Substitutions in a minibinder against an actinomycete SRPBCC domain-containing protein

The target is an SRPBCC domain-containing protein from Actinomycetes, or possibly one domain of it.

Target sequence: MAGVREAGLSRDVGWEIGVSKTLPYQVEEVWQVVSGDPAVWLGEGTRLPDRAGASWTAGDGTRGEVRSRRDHDRIRLTWRPPAWTHDSTVQVAMRATPTGTTVRFHQERLASSAERSAQRTHWQSVMAALEAALARSREEGA

Starting design, a 65-residue minibinder: MIQELLDFLAGSTSAQFFEAAAWAQQFEPNSEKFRELLKRLKERMKTAKNADLFEEIIDFLEEQR

All structures, and all verdicts on whether binding improves, declines or holds, are computed rather than measured.

The first mutant combines F17Y in helix 2 of the binder with E56D in helix 4, and by the model it is less likely to bind than the starting design. Tyr17 keeps the contacts of Phe17 with the target's strand residues Ser20 and Arg104, and adds a hydrogen bond to Ser20. The shorter Asp56 retains the salt bridge of Glu56 to target Arg104, but hydrogen-bonds to the backbone of target Gly18 instead of to Ser20. The binder shifts, and its Ser14 loses a backbone hydrogen bond with Arg104. Neither substitution can be blamed alone, and the starting sequence remains the working design.

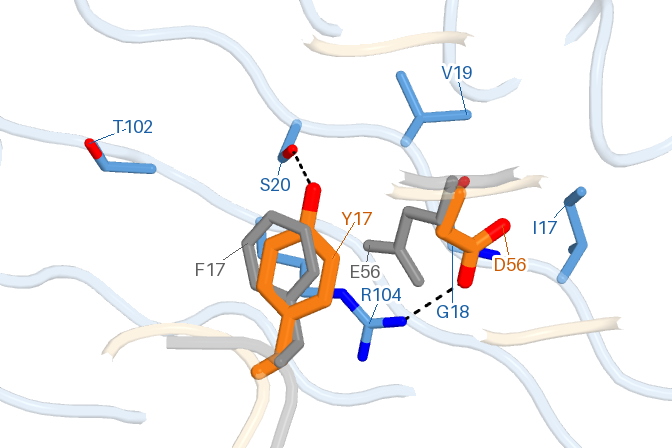
E56D and F17Y near target Gly18, Ser20 and Arg104, with old side chains in gray, new ones in orange and target residues in blue. Each close-up shows one of several predicted models, with close polar atoms joined by dashes; the discussion ignores those that don't recur across predictions.

Pairing E56I with F60M, both in helix 4, makes binding far less likely in the model. In the working design, Glu56 makes polar bonds to target Ser20 and Arg104, while Phe60 rests against target Ser20, Lys21 and Thr102. The mutant cannot be placed reliably on the target, so its contacts are unknown. Isoleucine cannot form a salt bridge, which may contribute, but its effect is not separated from that of the methionine.

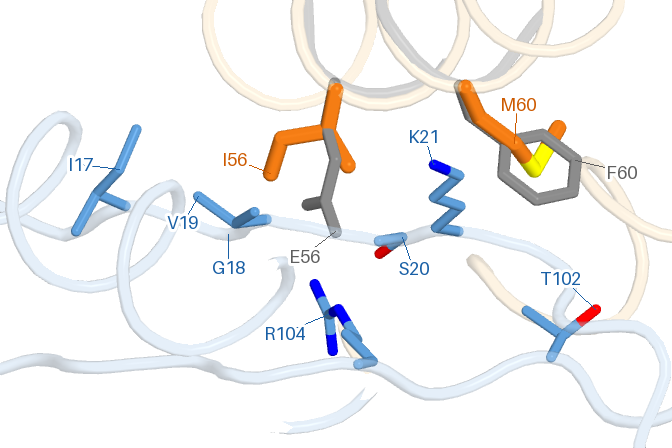
E56I and F60M, overlaid on the working design's pose, with target Gly18, Ser20, Lys21, Thr102 and Arg104.

With F18V alone, in helix 2, the design is predicted to be far less likely to bind. The binder's Phe18 covers a patch of the target's strands formed by Ala93, Met94, Arg95, Thr102 and Arg104, of which valine reaches only Ala93 and Arg95. The binder moves, gaining a salt bridge from its Glu19 to target Arg74 but losing those from its Asp52 and Glu55 to target Arg116. This suggests that the large ring helps hold the whole binder in position.

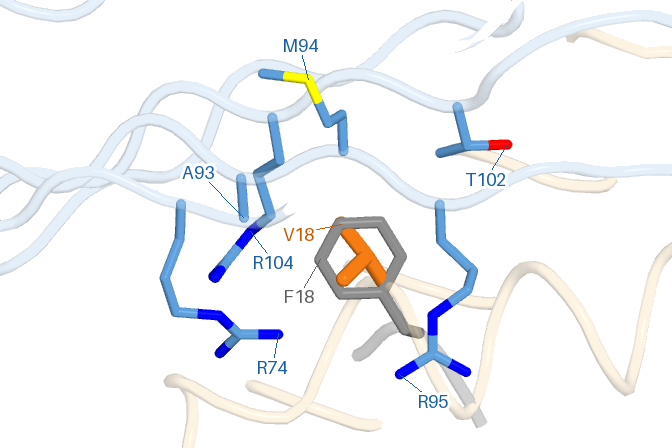
F18V with target Arg74, Ala93, Met94, Arg95, Thr102 and Arg104.

The next mutant carries F18Q and E19Y, and the model rates it far less likely to bind. Its position on the target is too uncertain to assign contacts. In the working design Glu19 has no stable target partner, whereas Phe18 is extensively engaged. Exchanging that ring for a polar amide is thus a plausible cause, although the new tyrosine may also matter.

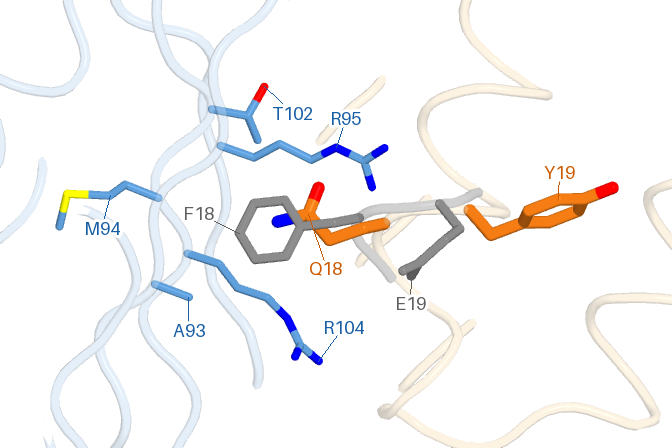
F18Q and E19Y with target Ala93, Arg95, Thr102 and Arg104.

E56Q, in helix 4, lowers the computed likelihood of binding. Glutamine is about the size of glutamate and still lies against target Gly18, but the salt bridge to target Arg104 becomes a hydrogen bond, and the bond to target Ser20 disappears. The binder's Ser14 also trades a hydrogen bond to Arg104 for one to target Glu16. Because shape changes so little, the negative charge at position 56 appears to be useful in itself.

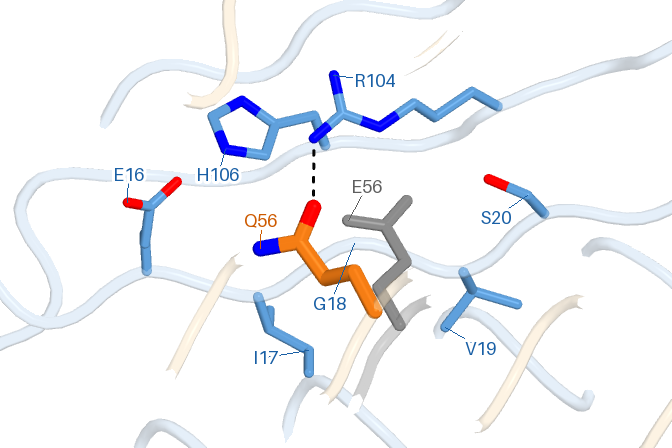
E56Q with target Glu16, Gly18, Ser20, Arg104 and His106.

F18Y adds a hydroxyl to the binder's Phe18 and leaves the design less likely to bind, by the model. Tyr18 keeps most of the old contacts and hydrogen-bonds to the backbone of target Ala93 and Thr102, but no longer touches target Met94. Binder Ser14 again swaps a hydrogen bond from target Arg104 to Glu16. The new bonds may not repay the cost of taking a hydroxyl out of water and fitting it into this patch.

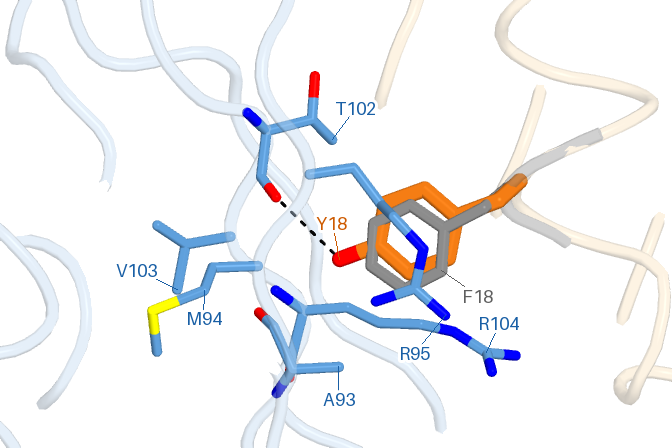
F18Y with target Ala93, Met94, Arg95, Thr102 and Arg104.

When F17L and F60Y are made together, the model finds binding less likely. Leu17 keeps the contact of Phe17 with target Arg104 but not with Ser20. Tyr60 stays against target Ser20 and Lys21, and leaves Thr102 for Thr22, to which it forms a hydrogen bond. This mutant alone does not show which substitution is responsible, and neither is kept.

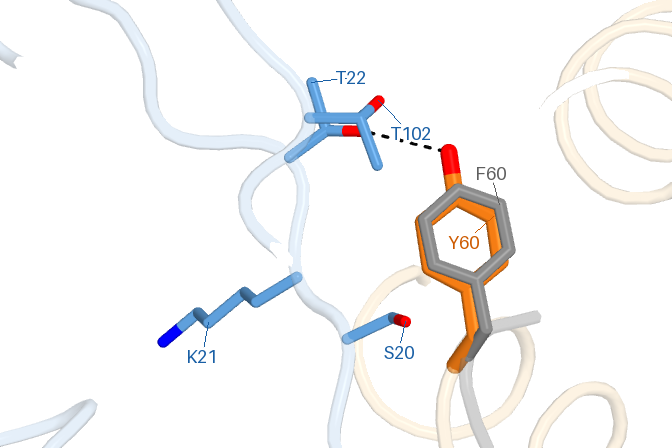
F60Y with target Ser20, Lys21, Thr22 and Thr102.

A mutant joining F18Y to E55R, in helix 4, is far less likely to bind according to the model. No dependable arrangement of the complex emerges. Since F18Y alone has a milder cost, the charge reversal probably adds to the damage. The binder's Glu55 forms a salt bridge with Arg116 on a target helix, and an arginine in its place would set like charges face to face.

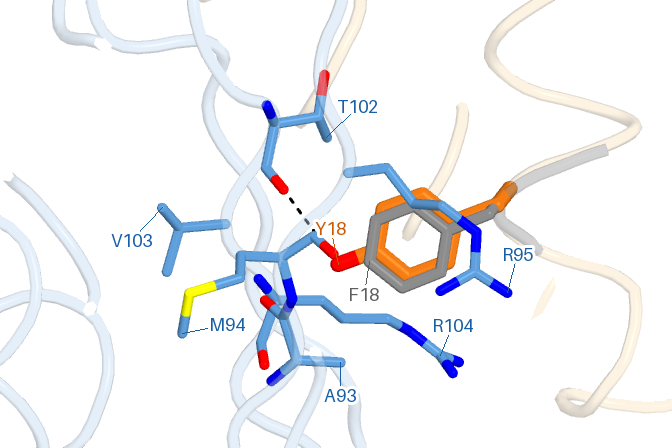
F18Y beside target Ala93, Arg95, Thr102, Val103 and Arg104.

On its own, F17L leaves the predicted likelihood of binding about the same. Leucine again touches target Arg104 and loses Ser20, while the binder's Gln25 and Phe60 settle against target Thr22, and Phe60 leaves target Thr102. Position 17 therefore tolerates a smaller hydrophobic side chain in this setting, which points to F60Y as the likelier source of the loss when the two are combined. The working design is unchanged.

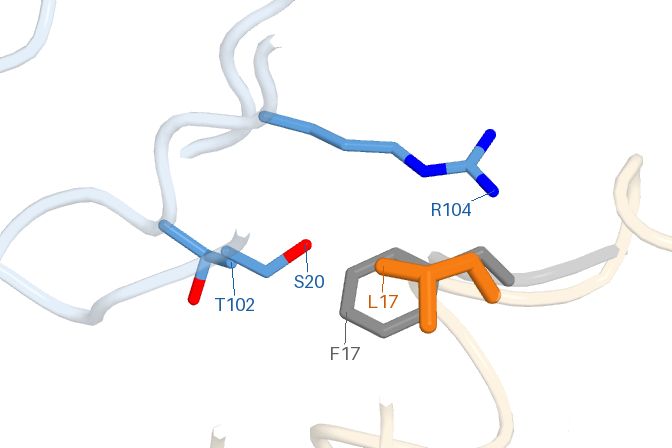
F17L with target Ser20, Thr102 and Arg104.

G11R in helix 1, together with E63S in helix 4, gives a mutant that is more likely to bind, by the model. Neither glycine nor arginine at position 11 has a lasting contact with the target. Glu63 forms a salt bridge to target Lys21, whereas Ser63 only grazes Ser20 and Lys21. The contacts do not explain the gain, though they suggest that this salt bridge is dispensable. Both substitutions enter the working design, with their separate effects unknown.

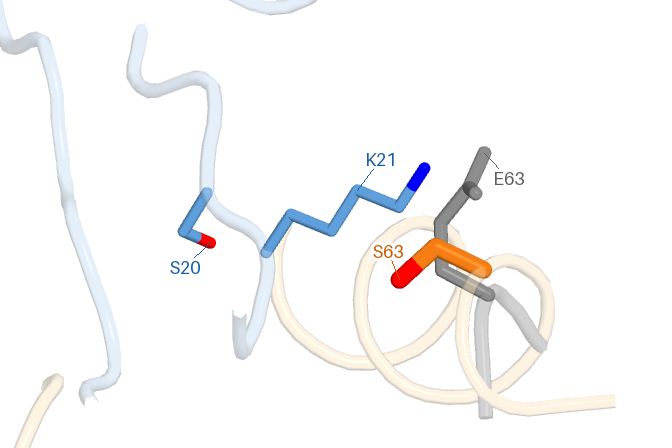
E63S with target Ser20 and Lys21.

Adding F17W and E55F to this working design makes it far less likely to bind in the prediction. The mutant has no well-defined placement from which to read contacts. Tryptophan may be too bulky for the space Phe17 occupies beside target Ser20 and Arg104, and phenylalanine cannot replace the salt bridge from Glu55 to target Arg116. Either or both could account for the result.

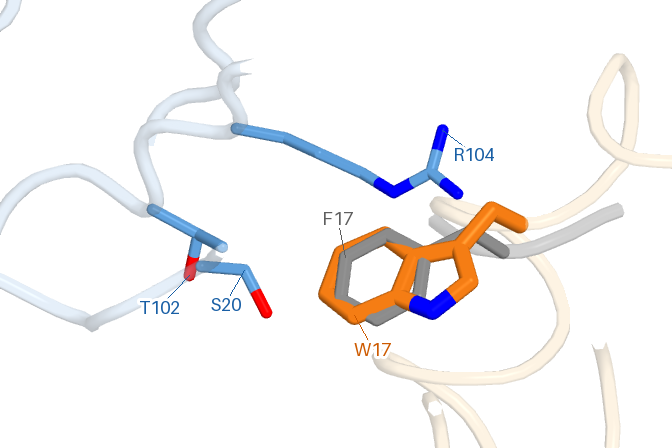
F17W with target Ser20, Thr102 and Arg104.

The single substitution F60L raises the modelled likelihood of binding. Where Phe60 touches target Ser20, Lys21 and Thr102, Leu60 touches just Lys21, and the binder's Phe17 now reaches Thr102. One reading is that a smaller side chain that is still hydrophobic suits the nonpolar stem of Lys21 while letting Phe17 sit closer to the strands. F60L is carried forward.

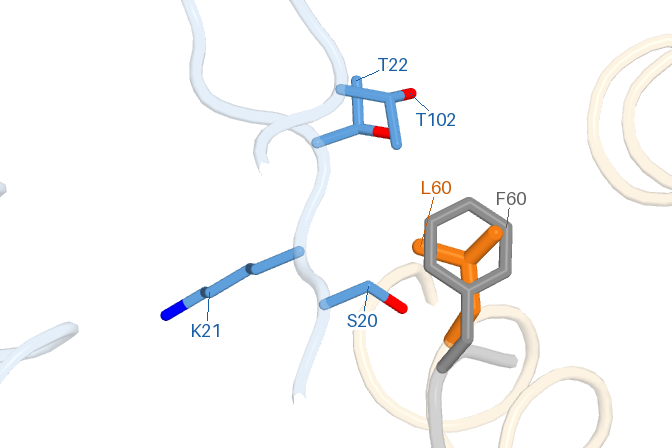
F60L with target Ser20, Lys21, Thr22 and Thr102.

The same exchange in helix 2, F18L, yields a design that the model considers less likely to bind. Leu18 touches the same target residues as Phe18, but the surroundings change. Binder Phe17 loses target Ser20 and Thr102, and binder Asp52 loses its salt bridge to target Arg116. New contacts, including one between binder Ala22 and target Arg95, evidently do not compensate. The flat phenyl ring may set a spacing that suits the rest of the interface.

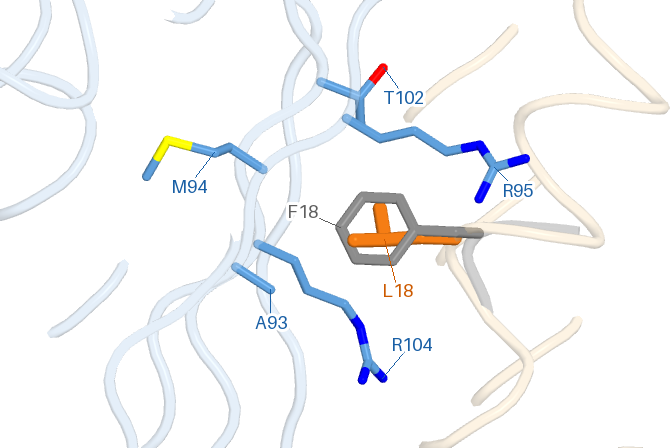
F18L with target Ala93, Met94, Arg95, Thr102 and Arg104.

After K49S, in a binder loop, binding is computed to be about as likely as before. Lys49 only brushes target Glu6 and Gly8, and serine has no persistent contact, consistent with a peripheral position. The binder's Ser14 loses its backbone hydrogen bond with target Arg104, and its Phe17 loses target Thr102, at no evident net cost. The working design keeps Lys49.

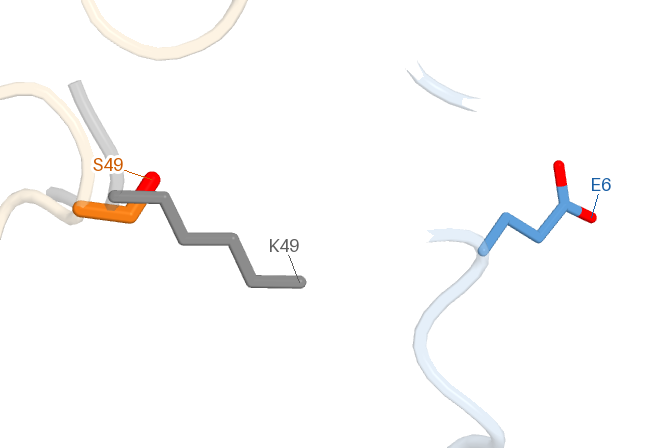
K49S with target Glu6.

The mutant with Q26R in helix 2 and Q64A in helix 4 is more likely to bind, in the model's estimate. Neither position engages the target consistently before or after, so the contacts offer no explanation. Alanine generally favors helices and arginine alters the binder's net charge, but such indirect effects are conjecture here. The pair joins the working design.

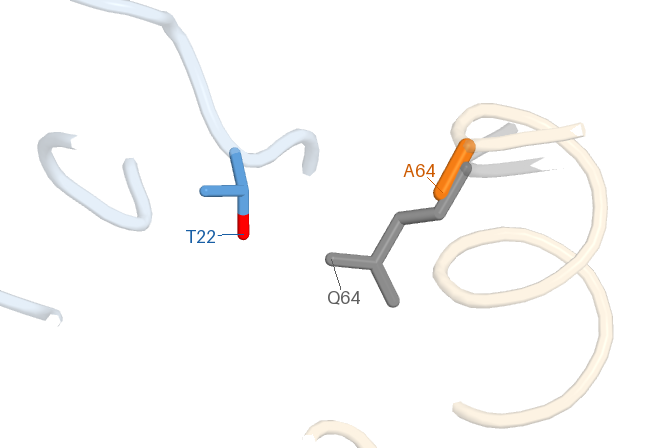
Q64A with target Thr22.

With E56H, predicted binding becomes far less likely. In the current working design, Glu56 lies against target Gly18 and Arg104 and forms a salt bridge with the latter. His56 touches target Ile17 and Gly18 and hydrogen-bonds to the Gly18 backbone and to Arg104, but the salt bridge is gone. The binder's Ser14 also loses its hydrogen bonds to target Arg104 and His106. As with glutamine, a neutral hydrogen bond seems a poor substitute for the charge pair, and the ring may further disturb the neighboring polar contacts.

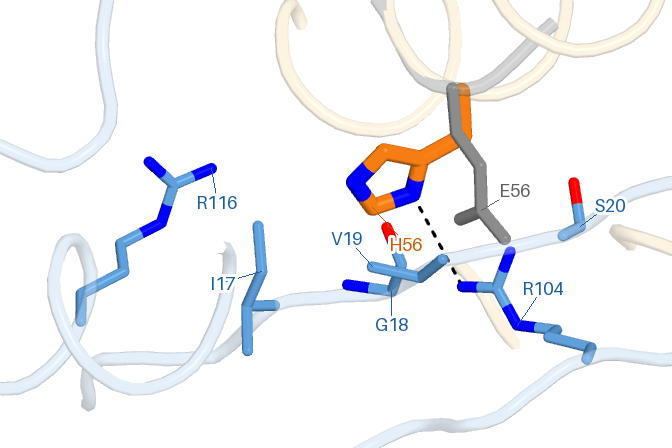
E56H with target Ile17, Gly18, Ser20 and Arg104.

The model judges Q25K, in helix 2, far less likely to bind than the working design. Gln25 hydrogen-bonds to target Thr22 and Thr102, whereas Lys25 bonds to and lies against Thr22 only. An amide can both donate and accept hydrogen bonds, which may suit it to linking the threonine hydroxyls. Lysine can only donate, and it brings positive charge to a target face that is already rich in it.

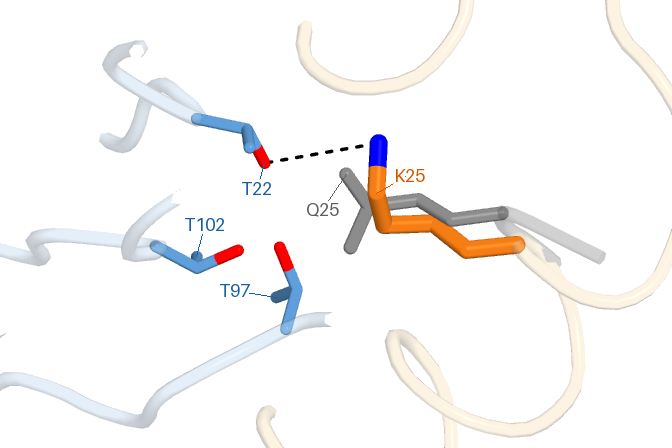
Q25K with target Thr22, Thr97 and Thr102.

Combining F17L with L60Q produces a mutant that is far less likely to bind, by the model. Leu17 retains target Arg104 but gives up the contacts of Phe17 with Ser20 and Thr102. Gln60 touches target Ser20 and Lys21, as Leu60 does in the current working design, and both it and binder Glu56 gain hydrogen bonds to Ser20. The earlier tolerance of F17L casts suspicion on the polar Gln60. However, that result was obtained with Phe60 present, and the ring at position 17 may matter more without it. Neither substitution is adopted.

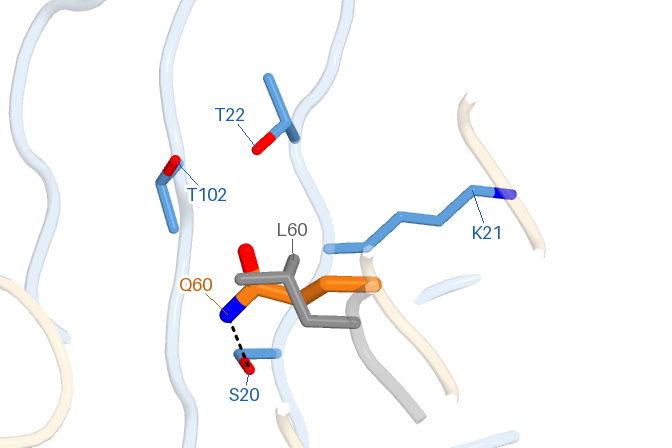
L60Q with target Ser20, Lys21, Thr22 and Thr102.

The best design overall carries G11R, Q26R, F60L, E63S and Q64A. By the model it is far more likely to bind than the starting design, and its interface is predicted with confidence.

Final sequence: MIQELLDFLARSTSAQFFEAAAWAQRFEPNSEKFRELLKRLKERMKTAKNADLFEEIIDLLESAR

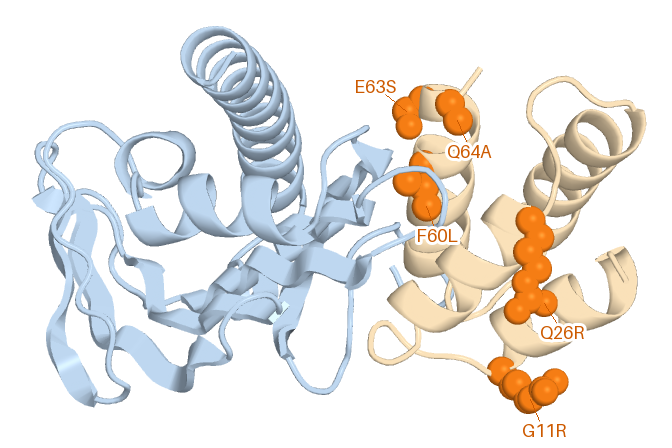
The whole final complex, with the target in pale blue, the binder in pale orange and side chains that differ from the start as orange spheres.

Against this target, the predictions favor hydrophobic side chains laid across the strands, with acidic ones facing Arg104, Arg116 and Arg120. Binder position 18 does best with phenylalanine, which covers target Ala93, Met94, Arg95, Thr102 and Arg104 and outperforms valine, leucine and tyrosine. Phenylalanine is also the safest choice at position 17, although leucine is tolerated alongside Phe60. At position 60, leucine is preferred to phenylalanine beside target Lys21.

Among the binder's polar residues, the predictions favor glutamine at position 25 to link target Thr22 and Thr102, and glutamate at position 56 to pair with target Arg104. The final design also keeps Ser14 bonded to target Arg104 and His106, Asp52 and Glu55 paired with target Arg116, and Asp59 paired with target Arg120, though none of these is varied alone. Binder Arg11 with Ser63, and Arg26 with Ala64, are favored as pairs for reasons the contacts do not reveal.

The changes to avoid, by the model, are shrinking Phe18 or making it polar, removing the charge of Glu56, and placing lysine at position 25. Evidence from paired substitutions also argues against losing the acid at position 55 or putting a polar group at position 60. Added hydrogen bonds are an unreliable guide on this surface, since several mutants gain them and are still predicted to be less likely to bind.